Designing an antibody Fv against a Nostoc STK_08120 family protein

The surface our antibody covers is a stretch of beta strands and adjoining loops, where aromatic and aliphatic side chains lie among charged and polar ones. It belongs to an STK_08120 family protein from Nostoc. Every structure and every change in binding we discuss is computed, and none has been measured.

Here is the target: MDFRNFYIPTVMAGVAILTSTNQALAIGIGQYSGYQNNIQGTVYYGTLNIQNTYNCSEGTCFKGTITFPSAGFSDLVVGYLSGNKFTMRRYVGNGVNYVQTFNGLTTATSVNGSWFTDSEPNNKGSFSLQQ

And here is the starting antibody: VH: EVQLQQFGAELVKPGASVKISCKASGYTFTHSRFDWVKQSHGKSLEWIGDIYARNGDTVYNQKFKGKATLTVDKSSSTAYMELRSLTSEDTAIYYCARIAPDSGIHWGQGTSVTVSS VL: DIVMTQSPSSLSVSAGEKVTMSCKSSQSLFKKDFEIDLLAWYQQKPGQPPKLLISGADIKKSGVPDRFTGSGSGTDFTLTISSVQAEDLAVYYCQNSLSKPPTFGAGTKLELK

Modelled complex:
């Protein structure tokens, strides 16, 4: 049993939260569905396809693609998972000069967080990924 | 649907200038970067530079500084490259590629520039 | 500028054969913070613009056939086509995707006998 996949129930305000389990999504080869939105409210649905995982100094590193169905294209992504902290870079158009950085936190089955464009940090939004 | 339109051919004299266009359709133009790439007949690809449509910021390959000028026109959703002081060494196919977060990378079909006396 | 050197300049093979082509960079393409090599492979068929096949040295773009495999690290990279098909007739370029200018190799032309 992988403790990183445990679901942690929480209780409502005014009651102590009875949890001691730190759960993290196990990153593996496969597909993760989700979305990326911007602060103007536009939502882009897509798929993270992890093609390779490897051990790295940051923890578990991965690389693969992010794909948006409407365009039939894919961009290189690289990232790592360190505990429950998820970090990913998307190379838009697979170029070195248009990079988006994603920072998030995992649950047992999901990642949620924010992204920004490295060269223009006010170009930003949120994202979510599900296993 | 994202499209990049480049016109197919330009015939120009040595010493002249040519301005070639890369017209985008569909998405928000201002979040696009446009890369320009030269390919001489039967030769490899050379990156000329790029331009960010939002603010007009450019980065040039040092080899092409003084030869190429990249601009954008937001009102027509068009990226431009001007090549000046043309010589026979500028005869090539010139590609534009649009890079945007909502569509990835799309290549134009190329504009063939022929410099002939 | 990072110089990209490809070999051989051309290959002539029969359909179904395995093809291997080399790309060497004058500087390491290794990016330390993700421990990934930022090397791309492009396919260009006659009369067409280049098409990205592989990025990050070994990550296939969506829709690229399984017979294409990228490998290597640091300064030495390889593109392998496990069983060449007629539609693979093209010139293959490697590209430094680590830094600007994103320089290209001279290409390897794949021909069928």
């Amino acid at each position: 049993m992988d403790f990183r996949n445990f679901y942690i129930p929480t209780v409502m305000a005014g009651v102590a939260i009875l949890t001691s389990t730190n759960q993290a999504l196990a990153i593996g080869i496969g597909q993760y569905s989700g979305y990326q939105n911007n602060i103007q409210g536009t939502v882009y649905y897509g798929t993270l396809n992890i093609q390779n995982t490897y051990n790295c100094s940051e923890g578990t590193c991965f690389k693969g693609t992010i794909t948006f169905p409407s365009a039939g294209f894919s961009d290189l992504v690289v990232g790592y998972l360190s505990g429950n902290k998820f970090t990913m870079r998307r190379y838009v158009g697979n170029g070195v000069n248009y990079v988006q950085t994603f920072n998030g936190l995992t649950t047992a089955t999901s990642v949620n967080g924010s992204w920004f464009t490295d060269s223009e940090p006010n170009n930003k939004g949120s994202f979510s990924l599900q296993q | 649907e994202v499209q990049l339109q480049q016109f197919g051919a330009e015939l120009v004299k040595p010493g002249a200038s040519v301005k070639i266009s890369c017209k985008a359709s569909g998405y928000t133009f201002t979040h696009s970067r446009f890369d320009w790439v030269k390919q001489s007949h039967g030769k490899s690809l050379e990156w000329i530079g790029d331009i960010y449509a939002r603010n007009g910021d450019t980065v040039y390959n040092q080899k092409f500084k003084g030869k190429a000028t990249l601009t954008v026109d937001k009102s027509s959703s068009t990226a431009y490259m001007e090549l000046r002081s043309l010589t026979s060494e500028d005869t090539a196919i010139y590609y534009c590629a649009r890079i945007a977060p909502d569509s990835g990378i799309h290549w134009g079909q190329g504009t063939s520039v022929t410099v002939s006396s | 500028d990072i110089v990209m050197t490809q070999s051989p300049s051309s290959l002539s093979v029969s359909a179904g054969e395995k093809v291997t082509m080399s790309c060497k960079s004058s500087q390491s393409l290794f990016k330390k913070d993700f421990e990934i090599d930022l090397l791309a492979w492009y396919q260009q068929k006659p009369g067409q613009p280049p098409k990205l096949l592989i990025s990050g040295a070994d990550i296939k773009k969506s829709g690229v056939p399984d017979r294409f495999t990228g490998s290597g690290s640091g300064t030495d990279f390889t593109l392998t086509i496990s069983s060449v098909q007629a539609e693979d007739l093209a010139v293959y370029y490697c590209q430094n995707s680590l830094s600007k200018p994103p320089t290209f190799g001279a290409g390897t032309k794949l021909e069928l006998k």

Numbering runs sequentially along each chain, not by an antibody scheme. Antibody residues are marked heavy or light, and all others belong to the target.

Initially, the heavy chain gathers around N97, Y98 and E120, while the light chain covers the strands bearing K63, L76, V78 and R89. We compare each trial with the best design so far, called the reference, beginning with this starting antibody.

Trial 1 makes heavy A100V and heavy S103H in CDR-H3, and the pair is predicted to be harmless. Both original residues only graze the target. The valine stays peripheral, while the histidine settles against Y44, A71 and F73. Meanwhile, heavy R54 loses its salt bridge to E120, so gains and losses may cancel. We keep the reference.

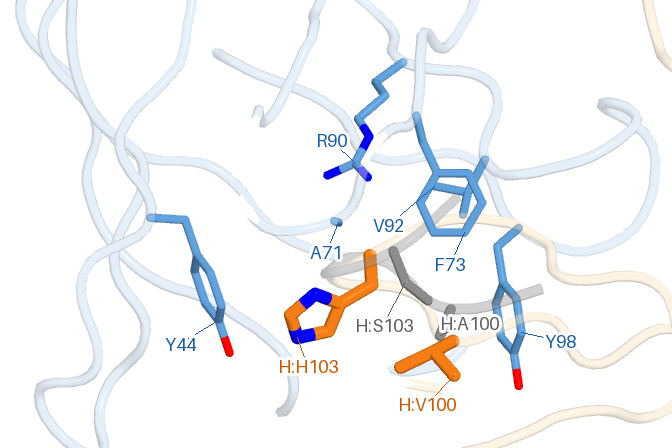
Heavy S103H and heavy A100V near Y44, A71, F73 and V92, with old side chains in gray, new ones in orange and target residues in blue. Here and below, any dashes link polar atoms that lie close in one sampled model; some don't hold up in repeat predictions, and the text doesn't count them.

Trial 2 combines heavy S103T with light K60R, and the modelled interface holds about level. The threonine reaches Y44, though the salt bridge to E120 again disappears. In CDR-L2, light residue 60 hydrogen-bonds to Q51 through its backbone, which arginine can do as well as lysine. Neither edit is kept.

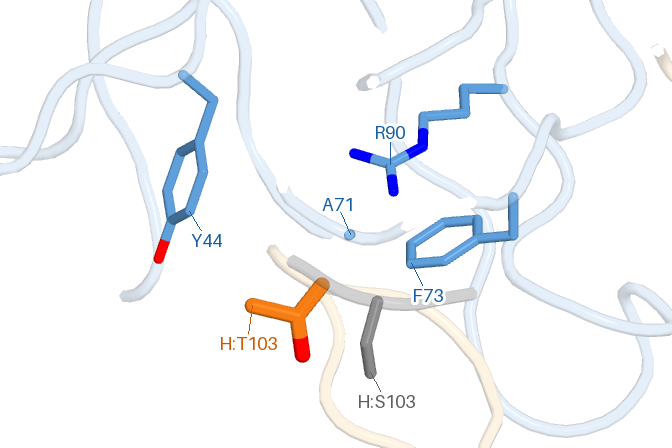
Heavy S103T with Y44, A71, F73 and R90.

In trial 3, heavy D35Q, light F34A and light I59L give what is expected to be a much weaker binder. Light F34, in CDR-L1, lies across V78, G79, Y80 and R89. Alanine gives up that patch and a backbone hydrogen bond to Y54, touching Y91 instead. Light L59 retains the isoleucine's partners, and heavy residue 35 has no consistent contact in either form. The missing ring is therefore the likeliest cause, although it is not tested alone. The reference stands.

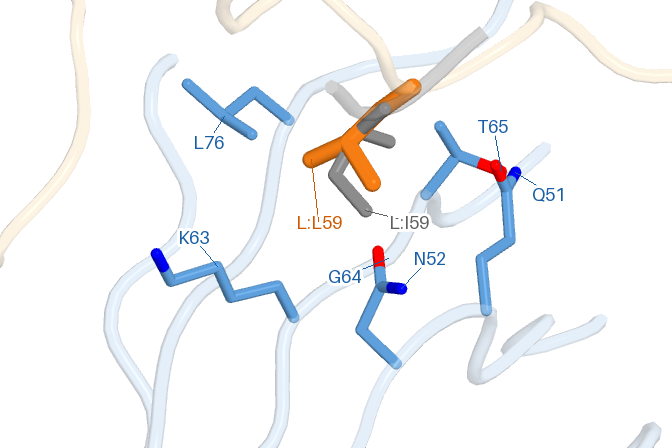
Light I59L among Q51, K63, G64 and L76.

With heavy I99F and light S55L in trial 4, the modelled interface deteriorates. In CDR-H3, the phenylalanine keeps Y98 but exchanges V92 for G93 and N97. The leucine, a framework residue, adds D75 to the existing contact with L76. Perhaps the rigid ring fits less well, or a greasy side chain is unwelcome beside an aspartate. Both edits are dropped.

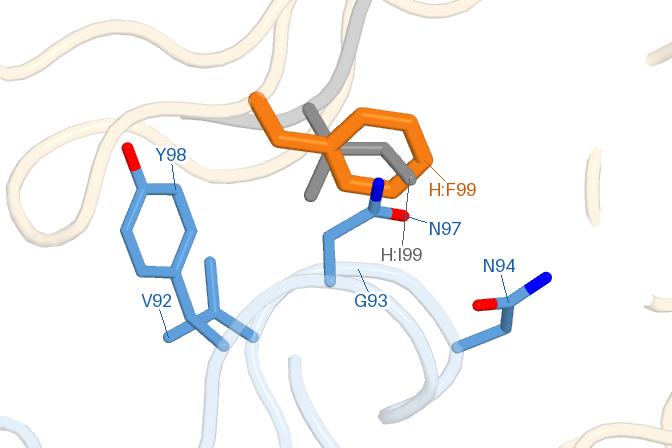
Heavy I99F beside V92, G93, N97 and Y98.

Trial 5 tries light D33E and light K60R, and predicted binding is essentially unchanged. The longer acid still forms a salt bridge with R89, and the backbone bond to Q51 survives. Each edit preserves charge and partner, which plausibly explains the tolerance. We stay with the starting design.

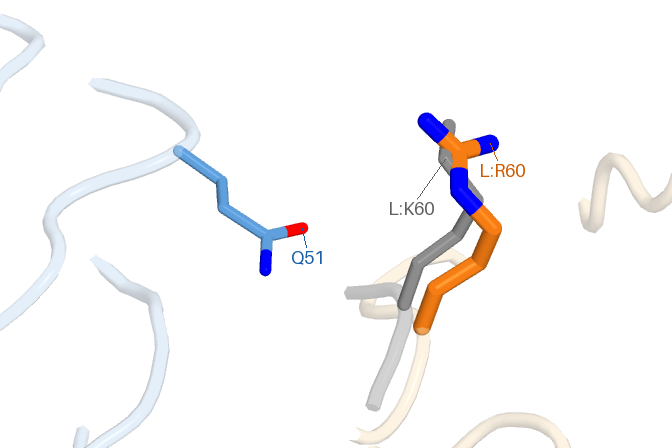
Light K60R next to Q51.

Trial 6 brings heavy G104P and light K31D, which together are predicted to be helpful. Light K31 only brushes Y91, whereas the aspartate forms a salt bridge with R89, suggesting that an acid better suits this arginine's surroundings. In CDR-H3, proline turns glycine's glancing contact with F73 into a firm one and may stiffen the loop. Hydrogen bonds also shift elsewhere, appearing at N94 and N123 and vanishing at Q51 and N52. We cannot divide the credit, and both edits enter the new reference.

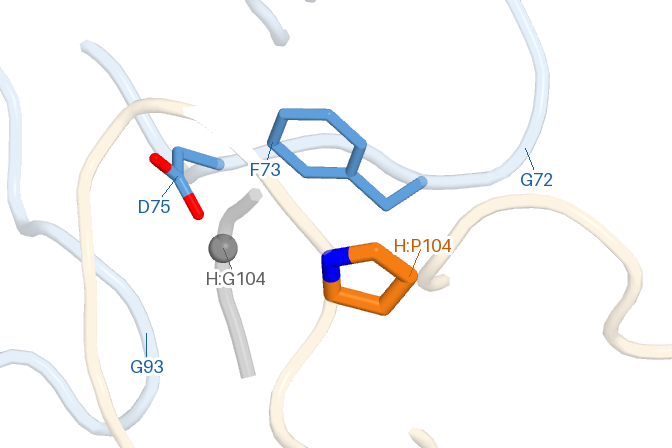
Heavy G104P with G72, F73, D75 and G93.

The design in trial 7 adds heavy R33N and heavy S103L, and is expected to be a weaker binder. Heavy R33, in CDR-H1, rests against N97 and Y98 and hydrogen-bonds to the N97 backbone. The shorter asparagine keeps only Y98, and the leucine finds no lasting partner. A looser hold around N97 is a reasonable explanation. We discard the pair.

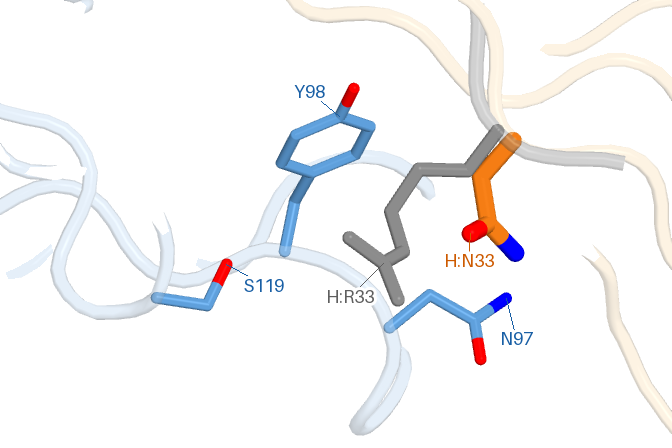
Heavy R33N near N97, Y98 and S119.

Trial 8 introduces heavy D50N, heavy I99F and light F34K, and the modelled interface deteriorates sharply. The lysine leaves V78, G79 and Y80 and brings a positive charge close to R89. In CDR-H2, asparagine loses the hydrogen bond that heavy D50 makes to N97. Heavy F99 keeps V92 and Y98 but leaves N94. Lost burial, repulsion and lost hydrogen bonding could all contribute, and nothing is carried forward.

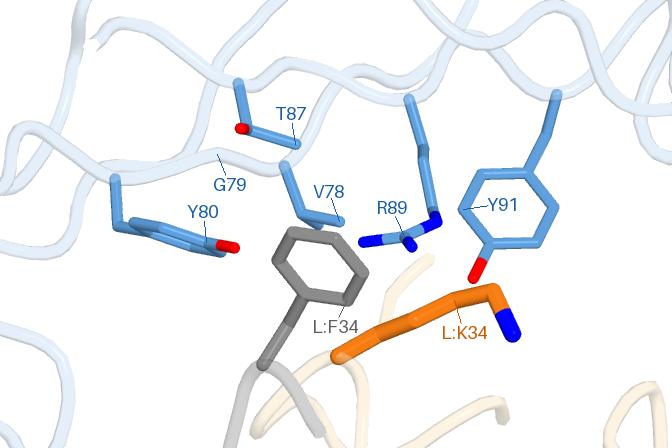
Light F34K with V78, G79, Y80, R89 and Y91.

Heavy Y52E, heavy P104S and light K100R make up trial 9, and are predicted to be very harmful. Heavy Y52, in CDR-H2, hydrogen-bonds to E120 and N123. Glutamate forfeits those bonds and faces E120 with a like charge, making it the leading suspect. The serine still touches F73, and the arginine in CDR-L3 still bonds to N97, though it leaves V96. The reference is unchanged.

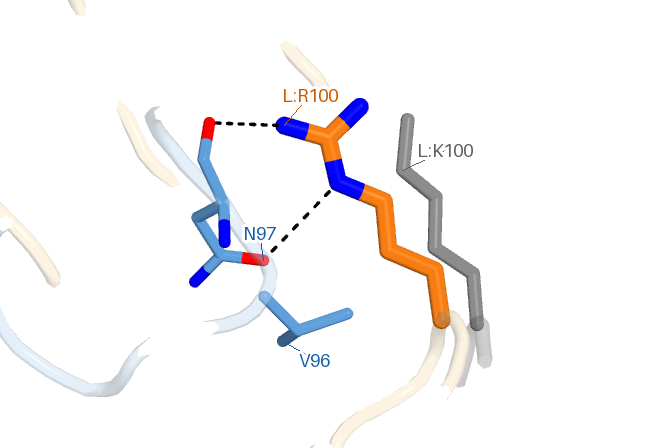
Light K100R beside V96 and N97.

In trial 10, heavy R54A and heavy D102E are predicted to be harmless, with no real gain. Alanine removes the CDR-H2 salt bridge to E120, and glutamate only skims Y44, where aspartate sits snugly. These contacts may be dispensable, or new light-chain contacts with N94 may compensate. Surface salt bridges often contribute little because water competes for both charges. We keep the reference.

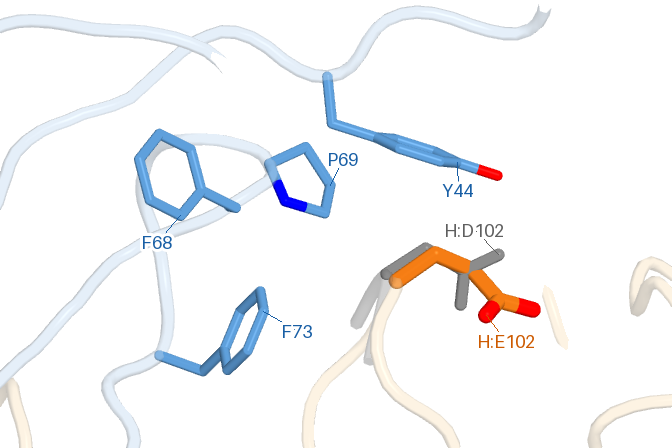
Heavy D102E near Y44, F68, P69 and F73.

Trial 11 takes heavy P101M, heavy S103D and light S62K, and we expect a far weaker binder. Methionine retains the backbone bond to R90 but contacts Y44 and W115 in place of the proline's V92 and Y98. The aspartate stays marginal. In CDR-L2, lysine loses the serine's contact with F73 and its backbone bond to S74. Heavy R33 also lets go of N97, so the damage may involve both chains. All three edits are set aside.

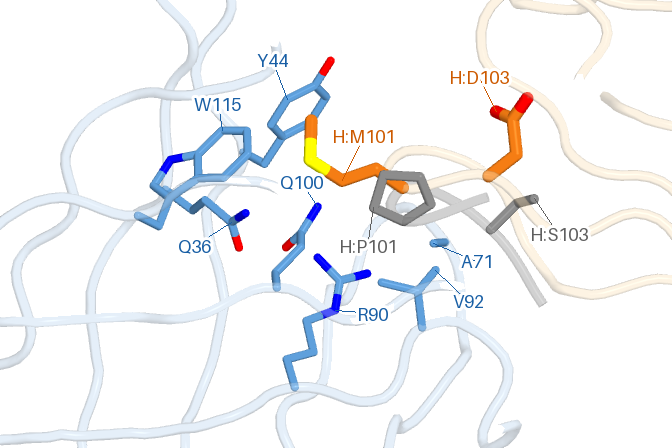
Heavy P101M and heavy S103D with Y44, R90, V92 and W115.

For trial 12, the edits are light F34L and light S97K, and the modelled interface deteriorates greatly. Leucine keeps V78 and R89 but misses G79 and Y80, hinting that hydrophobicity alone cannot replace a broad ring. The lysine in CDR-L3 gains a hydrogen bond to the N94 backbone, yet could disturb its neighbours. The salt bridge from light D31 to R89 is lost too. Neither edit survives.

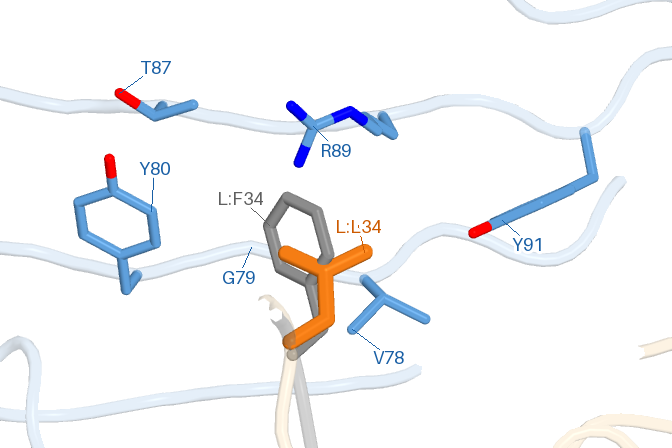
Light F34L among V78, G79, Y80 and R89.

Trial 13 combines heavy R33H, light E35H and light S97D, and the result is expected to be a stronger binder. Heavy H33 loses the bond to the N97 backbone but, unlike the earlier asparagine, stays against both N97 and Y98. In CDR-L1, light H35 keeps C56, adds E58 and C61, and trades a hydrogen bond to S57 for bonds to E58 and, through its backbone, Y54. Replacing an acid near E58 with a hydrogen-bonding ring plausibly helps, though no edit is isolated. Light D97 hardly reaches N94. This design becomes the reference.

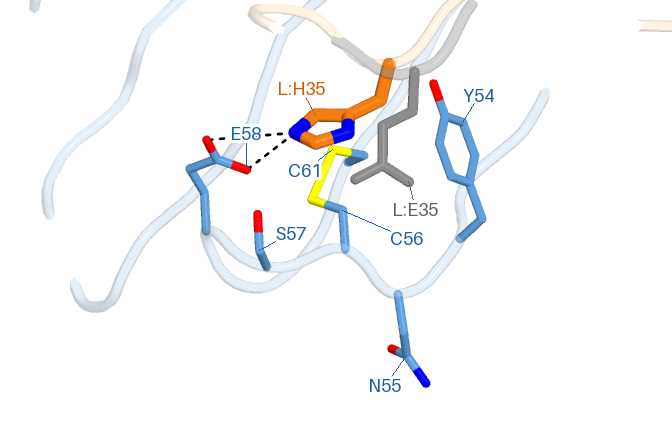
Light E35H with Y54, C56, S57, E58 and C61.

With heavy P101E, heavy D102E and light S99T in trial 14, the modelled interface neither improves nor deteriorates appreciably. Heavy E101 leaves V92 and Y98 but keeps the backbone bond to R90 and adds a hydrogen bond to Q100, perhaps in compensation. Both glutamates touch Y44, while light residue 99 remains without a steady partner. So proline is not indispensable at heavy 101, but the reference stays.

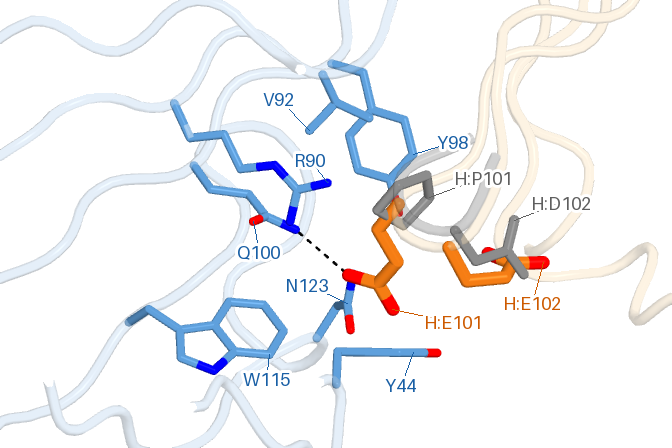
Heavy P101E and heavy D102E near Y44, R90, V92, Y98 and Q100.

Trial 15 makes heavy V59G, light S62Q and light P102V, a set predicted to be harmful. Glycine removes a CDR-H2 contact with N97, and valine in CDR-L3 holds V96 more loosely than proline. Glutamine keeps the backbone bond to S74 but loses F73. Heavy W47 also parts from V96, so several small losses may add up. These edits are not kept.

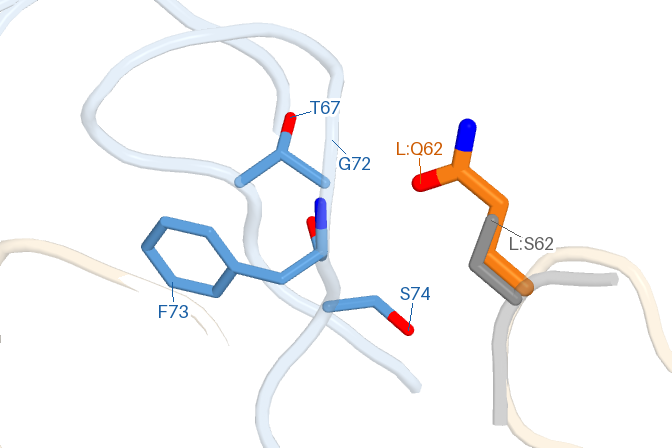
Light S62Q beside T67, G72, F73 and S74.

The best design overall is thus the one from trial 13, which is expected to be a stronger binder than the start. It carries heavy R33H and G104P, together with light K31D, E35H and S97D.

Here is its sequence: VH: EVQLQQFGAELVKPGASVKISCKASGYTFTHSHFDWVKQSHGKSLEWIGDIYARNGDTVYNQKFKGKATLTVDKSSSTAYMELRSLTSEDTAIYYCARIAPDSPIHWGQGTSVTVSS VL: DIVMTQSPSSLSVSAGEKVTMSCKSSQSLFDKDFHIDLLAWYQQKPGQPPKLLISGADIKKSGVPDRFTGSGSGTDFTLTISSVQAEDLAVYYCQNDLSKPPTFGAGTKLELK

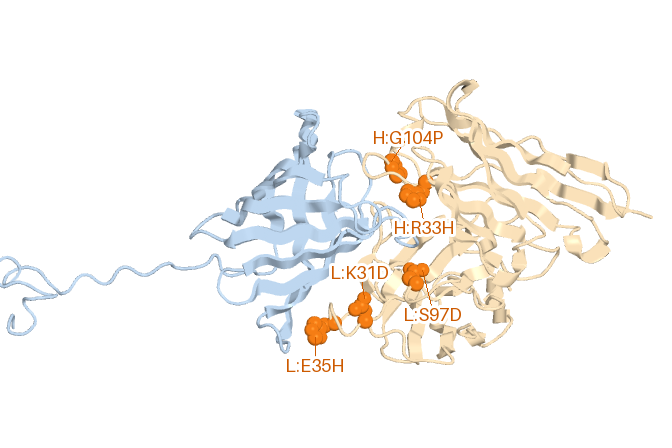
The whole final complex, with the target in pale blue, the antibody in pale orange and side chains that differ from the start as orange spheres.

So what does this target want? Because the edits come in groups, our answers for single positions are inferences. On the light chain, the predictions favor a broad aromatic ring at 34, over V78, G79, Y80 and R89. Every design with alanine, lysine or leucine there fares far worse. They also favor an acid at light 31 facing R89, histidine at light 35 beside E58, and a small serine at light 62 by F73 and S74.

On the heavy chain, the predictions favor a close fit around V92 through Y98, with histidine or arginine at 33, aspartate at 50, valine at 59 and isoleucine at 99, supported by light P102 against V96. They also favor tyrosine at heavy 52 for E120 and proline at heavy 104 against F73. Heavy 54, 102 and 103 appear more forgiving. What the predictions discourage is a positive charge beside R89, a negative charge beside E120, phenylalanine at heavy 99, and trimming away the side chains that hold N97.